Engineer: This site on the DUF3885 domain-containing protein from Clostridium mixes aromatic rings with acidic side chains. How does a binder cover the greasy parts while satisfying the charges beside them?

The target is MTVNQFKEDTITNDLSFFYRDKEYFIFLLNDGYHVGQYDDESNEKVFGKYKDIDKNFNDMIENWFIEDKLLKNIINEIKINY

The starting 68-residue minibinder is SEREAEEIERQKGKIRLIIRLAGGDLEEAWPSLVRQIRRFRRLLTEEVLEGWPEELREVVREVLRELQ

Co-folded model of the target and the binder:
């Protein structure tokens, strides 16, 4: 999937996805993108410092590490659980 | 069924997560709650909800009323 398709999915859905047998979430609320791992609350983050949702999305994919990899580098390896 | 029971527990967890991420503010949580509950409406019967904590049960009932 393309980065633009992934972005549209994060806007229209509350996403859950699998990477390396662990489940993660991306929920877009009014104050930004809330992200984390279902079984590990210590790694939750909010990407919401901008008013522009596109800037918050870019901040999320460029700065959220999932098992030492940036989200932007694994978009083609995740399995979305709609 | 066992598969349905597992799905129901997963959906309960997602609903709780949405409310927690919104800081307990149901107005903030409402659009996500509607999307989640609409998707799995068929599994969220009154029999299932009677086994849930009262606060969670009432939130789901209110969303279901809006979906009618």
């Amino acid at each position: 999937m393309t980065v633009n398709q992934f972005k549209e999915d994060t806007i229209t859905n509350d996403l859950s996805f699998f990477y390396r047998d662990k489940e993660y979430f991306i929920f877009l609320l009014n104050d930004g993108y809330h992200v984390g791992q279902y079984d590990d609350e210590s790694n939750e983050k909010v990407f919401g410092k901008y008013k522009d949702i596109d800037k918050n999305f870019n901040d999320m994919i460029e700065n959220w590490f999932i098992e030492d990899k940036l989200l932007k580098n694994i978009i083609n390896e995740i399995k979305i659980n709609y | 069924s066992e598969r349905e029971a597992e799905e129901i527990e997963r959906q309960k967890g997602k609903i709780r997560l949405i409310i927690r991420l919104a800081g307990g503010d149901l107005e903030e949580a409402w659009p996500s709650l509607v999307r989640q509950i609409r998707r799995f409406r068929r599994l969220l019967t009154e029999e299932v909800l009677e086994g849930w904590p009262e606060e969670l049960r009432e939130v789901v009932r209110e969303v279901l009323r809006e979906l009618q």

Analyst: Every structure and outcome here is a prediction, with no measured affinity behind it. Each step alters the parent, meaning the best design so far.

Engineer: The binder's Leu17, in helix 1, rests against the target's Phe25, Phe27 and Tyr38. What does phenylalanine in its place do?

Analyst: The modelled interface deteriorates, and no reliable pose emerges. A rigid ring may fit poorly among those aromatics.

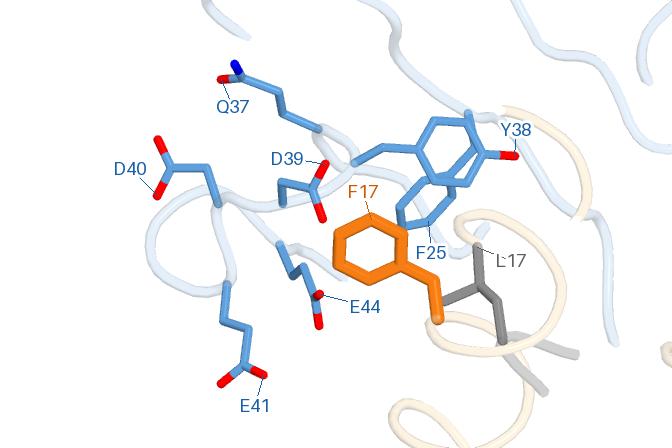
Phenylalanine (orange) in place of Leu17 (gray), with target residues in blue, including Phe25 and Tyr38. Each close-up shows one of several predicted models, with close polar atoms joined by dashes; only those that persist from model to model count as bonds in the text.

Engineer: And glutamine in place of that same Leu17?

Analyst: Predicted binding is about the same, so the parent stays. Glutamine touches the target's Phe27 and Tyr38 but loses Phe25, suggesting that this position need not be wholly hydrophobic.

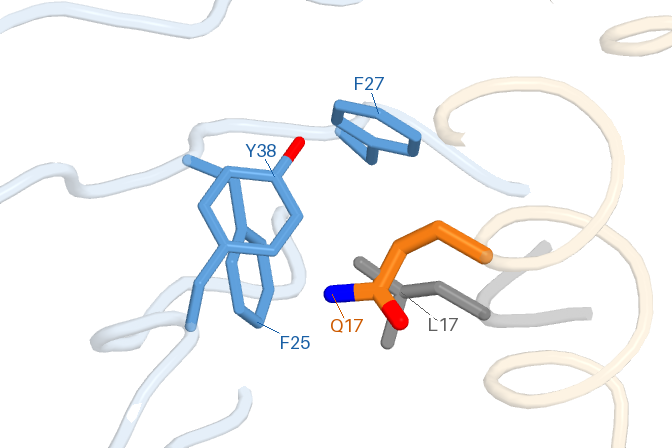
Glutamine in place of Leu17, with target Phe25, Phe27 and Tyr38.

Engineer: The binder's Arg20 forms salt bridges with the target's Glu41 and Glu44. What about serine there?

Analyst: That variant is predicted to bind more weakly, with its placement uncertain. Short, neutral serine presumably cannot replace the charge pairing.

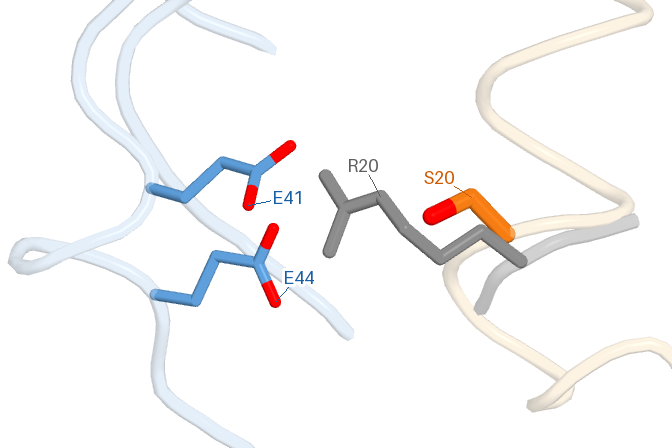
Serine in place of Arg20, with target Glu41 and Glu44.

Engineer: Suppose glutamine in place of Leu17 comes with tyrosine in place of Lys14, which lies against the target's Tyr38?

Analyst: The modelled interface improves, and both substitutions carry forward. Tyr14 contacts the target's Asp14 and Phe27 and hydrogen-bonds to Ser16, while Gln17 touches Phe27 and hydrogen-bonds to Tyr38. Since glutamine alone is neutral, tyrosine's ring and hydroxyl probably supply the gain, though the pair may cooperate.

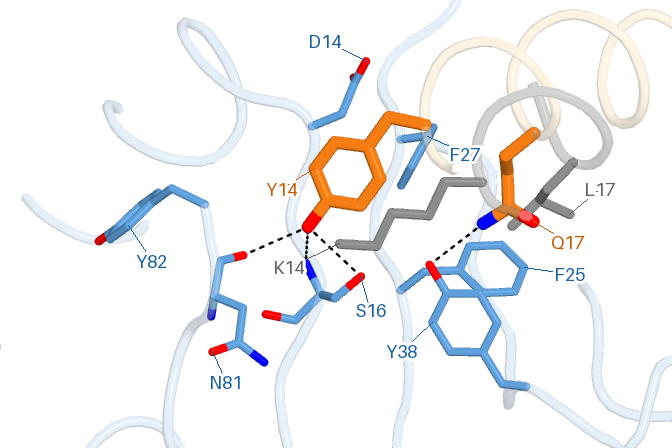
Tyrosine and glutamine in place of Lys14 and Leu17, with target Asp14, Ser16, Phe27 and Tyr38.

Engineer: What about arginine in place of that Tyr14, plus glycine in place of Arg35, which pairs with the target's Asp14 and bonds to its Leu28 backbone?

Analyst: Predicted binding is far weaker, with no dependable pose. Losing the ring, losing the salt bridge or loosening helix 2 with glycine could each contribute.

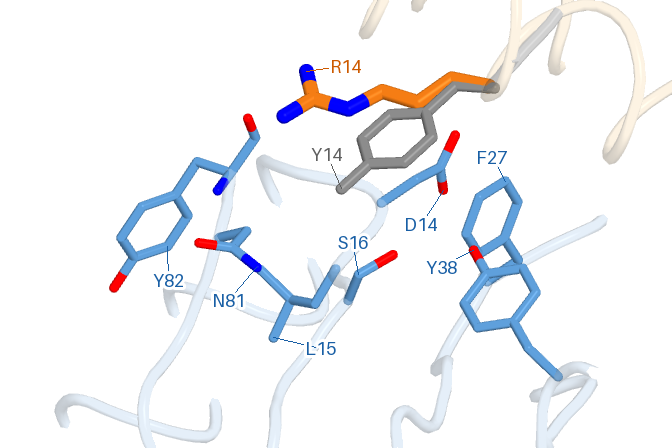
Arginine in place of Tyr14, with target Asp14, Ser16 and Phe27.

Engineer: Take aspartate in place of Gln17 and threonine in place of Leu21. The glutamine meets the target's Phe27 and Tyr38, and the leucine its Phe25, Phe27, Leu29 and His34.

Analyst: The modelled interface deteriorates sharply, leaving no clear docking position. These shorter, polar side chains probably cover the aromatic patch poorly, but their effects cannot be separated.

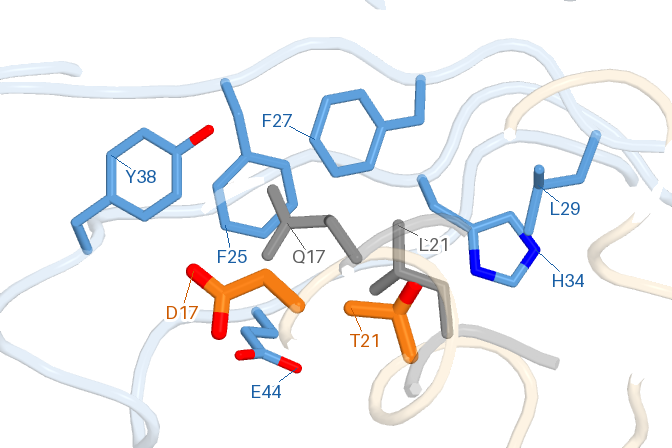
Aspartate and threonine in place of Gln17 and Leu21, with target Phe25, Phe27, His34 and Tyr38.

Engineer: How about valine in place of Phe40 and arginine in place of Leu43? Neither original helix 2 residue consistently touches the target.

Analyst: The pair is predicted to bind more tightly and joins the parent. Neither new residue makes steady contact, yet the binder's Arg10, Gln11 and Tyr14 now reach the target's Asn81, Tyr82 backbone and Leu15, respectively. The helices may settle differently; direct contacts do not explain it.

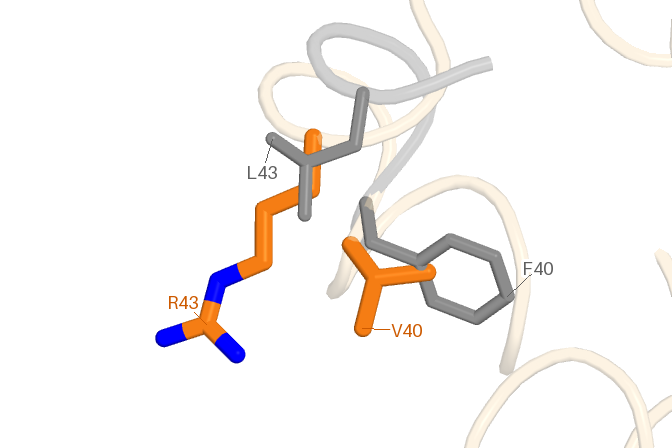
Valine and arginine in place of Phe40 and Leu43, with no target residue close enough to draw.

Engineer: The binder's Gln36 only grazes the target's Asp14. What happens with asparagine?

Analyst: The modelled interface deteriorates. Asn36 gains a hydrogen bond to Asp14, but the binder's Arg10 stops packing against Asn81 and Gln11 loses its Tyr82 bond. A local gain apparently costs more elsewhere.

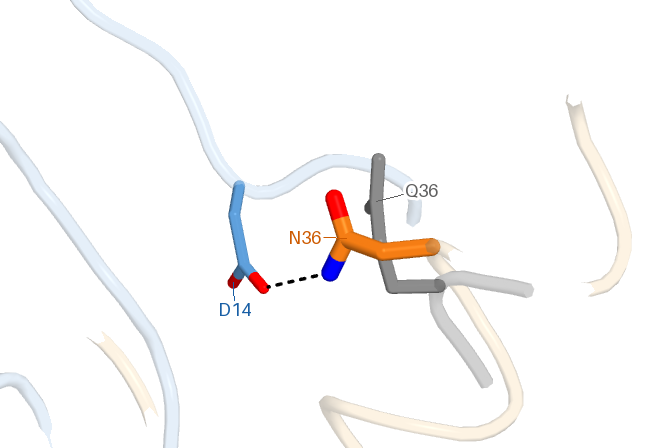
Asparagine in place of Gln36, with target Asp14.

Engineer: And leucine in place of Pro31, which sits against the target's Asn30?

Analyst: It is predicted to bind much more weakly and cannot be placed reliably. Proline's compact ring may set a local shape that leucine cannot maintain.

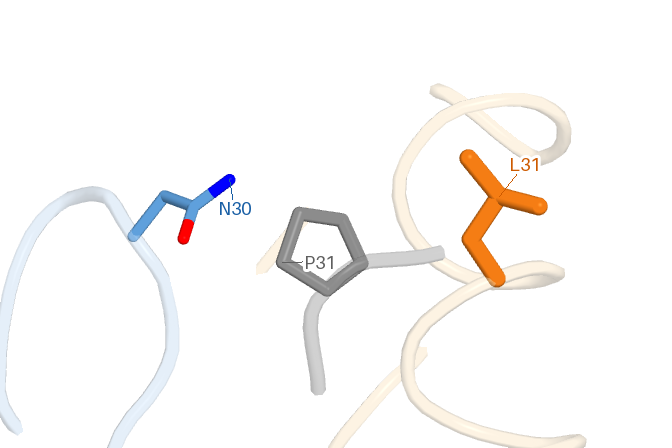
Leucine in place of Pro31, with target Asn30.

Engineer: The binder's Arg10 touches the target's Asn81 and hydrogen-bonds to the Tyr82 backbone. How does isoleucine fare there?

Analyst: The modelled interface deteriorates greatly. Ile10 has no lasting target contact, and neighbouring Gln11 loses its bond too. Arginine's reach and hydrogen-bond donors probably secure this edge.

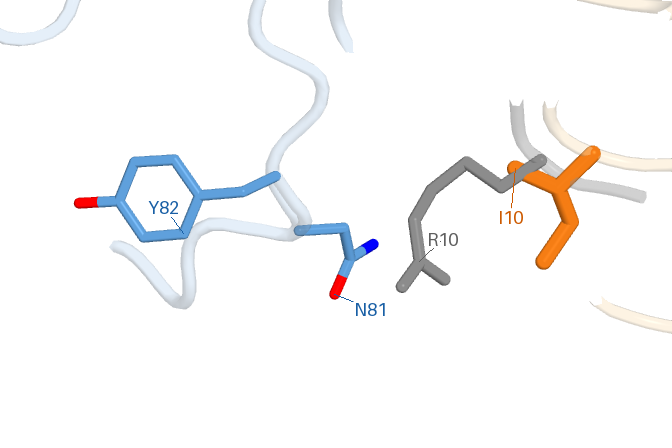
Isoleucine in place of Arg10, with target Asn81 and Tyr82.

Engineer: What of valine in place of Arg20, the partner of the target's Glu41 and Glu44?

Analyst: Much weaker binding is predicted, without a settled pose. As with serine, the likely cost is the missing salt bridges, and valine also suits helices poorly.

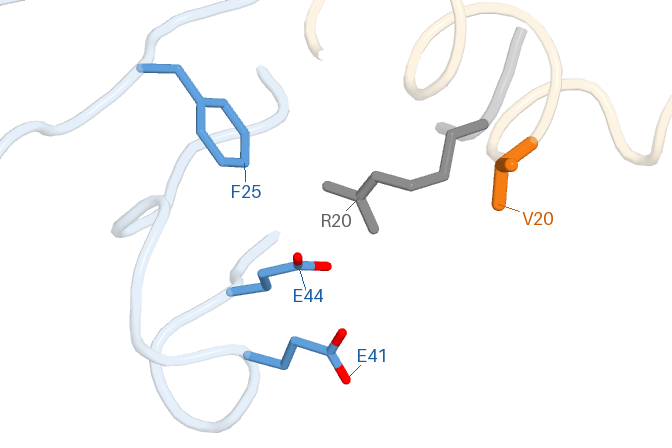
Valine in place of Arg20, with target Phe25, Glu41 and Glu44.

Engineer: Then methionine in place of that Arg20, with glycine in place of Leu21 on the aromatic patch?

Analyst: The modelled interface deteriorates severely, and no trustworthy arrangement appears. Methionine offers length without charge, while glycine removes the packing side chain. Either could be responsible.

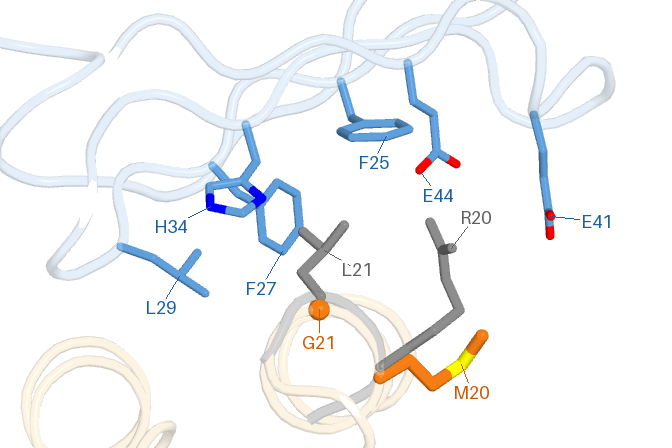
Methionine and glycine in place of Arg20 and Leu21, with target Phe25, Phe27, Glu41 and Glu44.

Engineer: The binder's Arg39 just brushes the target's Thr12 and Asn13. What does glutamine do there?

Analyst: The variant is predicted to bind more weakly. Gln39 brushes the same residues, but the contacts that Arg10, Gln11 and Tyr14 gain alongside Val40 and Arg43 disappear. The effect may be indirect, or reflect less positive charge facing an acidic site.

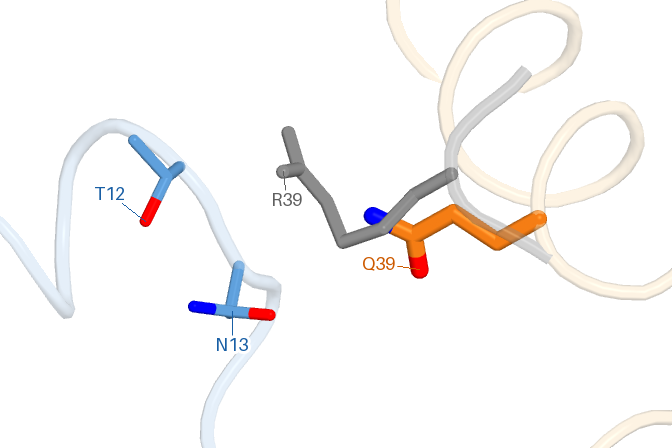
Glutamine in place of Arg39, with target Thr12 and Asn13.

Engineer: Consider glutamate in place of Tyr14 and leucine in place of Ser32. The tyrosine now contacts the target's Asp14, Leu15, Ser16, Phe27, Asn81 and Tyr82; the serine skims Leu28, Leu29 and Asn30.

Analyst: Predicted binding weakens drastically, with no convincing pose. Glutamate may be repelled by the target's Asp14 and lose the ring's packing, though leucine's share is unknown.

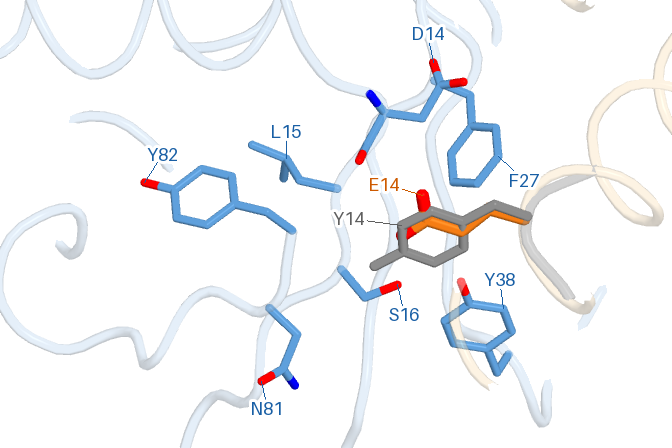
Glutamate in place of Tyr14, with target Asp14, Ser16 and Phe27.

Engineer: What about arginine in place of Ser32 and histidine in place of Arg39, both only lightly in contact with the target?

Analyst: Together they make the modelled interface deteriorate steeply, and the docking is unresolved. Arginine might crowd the target's nearby loop, and removing Arg39 may cost something, as it does with glutamine.

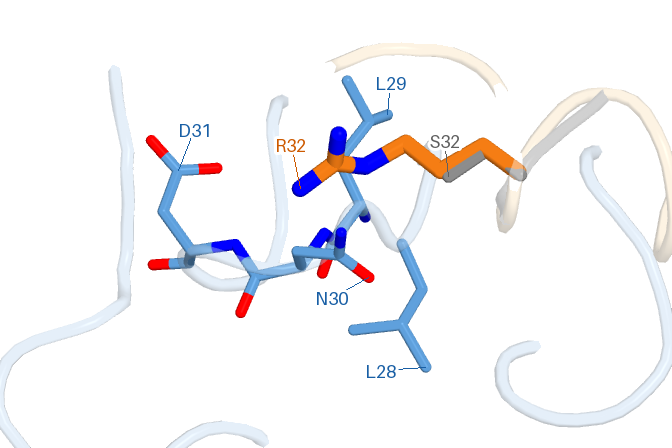
Arginine in place of Ser32, with target Leu28, Leu29, Asn30 and Asp31.

Engineer: And lysine alone in place of Tyr14, restoring the starting residue where the ring meets the target's Ser16 and Phe27?

Analyst: This is predicted to bind far more weakly. Lysine touches Phe27 and bonds to the backbone of the target's Asp14 and Asn81, but loses Ser16 and the broader packing. That supports a specific role for tyrosine.

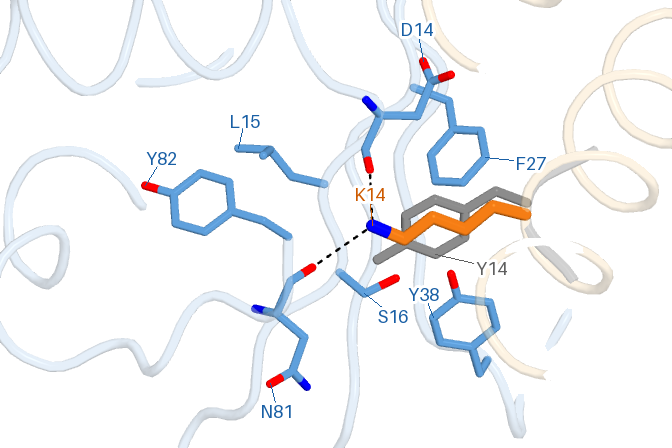
Lysine in place of Tyr14, with target Asp14, Ser16, Phe27 and Asn81.

Engineer: How about histidine in place of Ser32, at the fringe of the target's Leu28, Leu29 and Asn30?

Analyst: The modelled interface improves, and histidine is kept. It lies against the target's Asp14 and Leu29 and hydrogen-bonds to Asp14, so a polar ring plausibly fills space that serine leaves open. The binder's Tyr14 also trades the target's Asp14 and Leu15 for Glu23 and Tyr38.

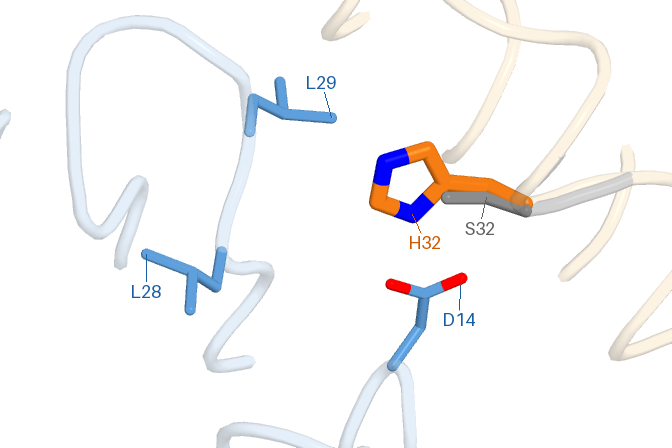
Histidine in place of Ser32, with target Asp14, Leu28 and Leu29.

Engineer: Take tyrosine in place of Ala22 and threonine in place of Arg35. The alanine hardly reaches the target's Leu29; the arginine pairs with Asp14, touches Asn13 and bonds to the Ile11 and Thr12 backbone.

Analyst: Far weaker binding is expected, with no well-defined pose. Threonine probably cannot span arginine's network, and tyrosine may add crowding, but neither is tried alone.

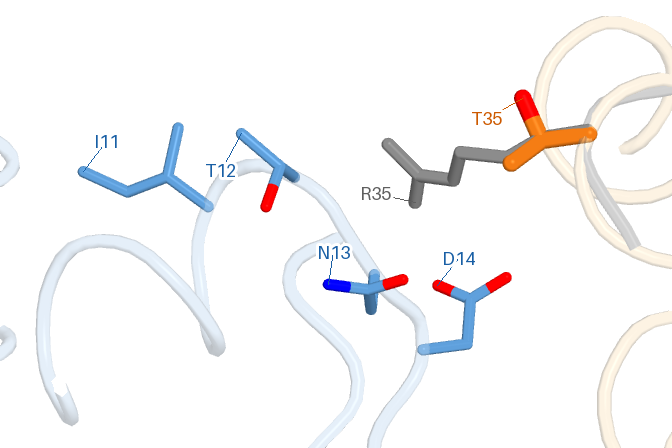
Threonine in place of Arg35, with target Ile11, Thr12, Asn13 and Asp14.

Engineer: And phenylalanine in place of Leu21, which nestles against the target's Phe25, Phe27 and His34?

Analyst: The modelled interface deteriorates heavily, and the binder finds no reliable seat. The ring is probably too bulky or rigid for the space leucine occupies.

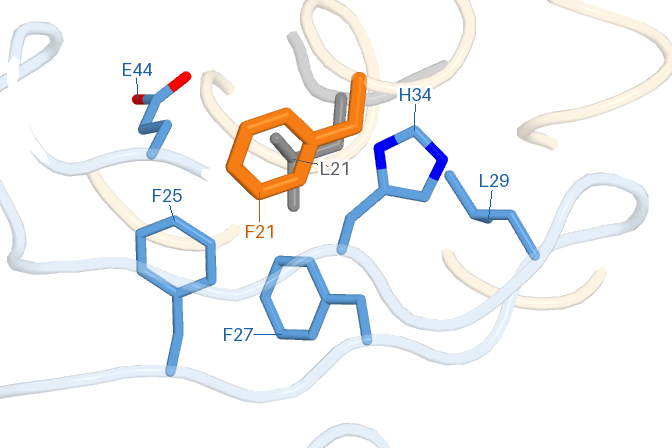
Phenylalanine in place of Leu21, with target Phe25, Phe27, Leu29 and His34.

Engineer: Which design comes out best overall?

Analyst: The one carrying Tyr14, Gln17, His32, Val40 and Arg43. It is predicted to bind far more tightly than the start, with a confidently modelled interface.

Its sequence is SEREAEEIERQKGYIRQIIRLAGGDLEEAWPHLVRQIRRVRRRLTEEVLEGWPEELREVVREVLRELQ

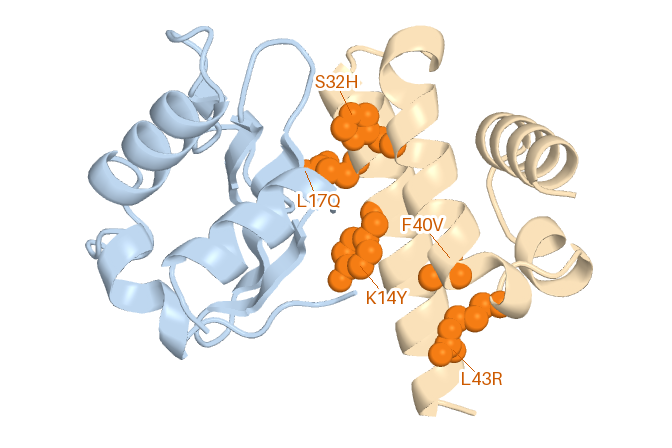
The final complex, with the target pale blue, the binder pale orange and side chains that differ from the start as orange spheres.

Engineer: So what does this target want from a binder?

Analyst: On helix 1, the predictions favor aliphatic side chains over the aromatic patch: Ile18 against the target's Phe27, and Leu21 against Phe25, Phe27 and His34. Position 17 accepts glutamine or, in the starting design, leucine. Position 14 favors tyrosine, which combines packing with hydrogen bonds to the target's Glu23 and Asn81.

Around that centre, they favor long, positive side chains: Arg20 for the target's Glu41 and Glu44, Arg10 for Asn81, and Arg39 for Asn13 and Tyr82. The binder's His32 and Arg35 both engage the target's Asp14, although Arg35 is only ever changed alongside another residue. Val40 and Arg43 are favored as a pair, apparently indirectly.

The predictions argue against phenylalanine at binder positions 17 or 21, charged residues at 14, leucine in place of Pro31, and neutral replacements for the interface arginines.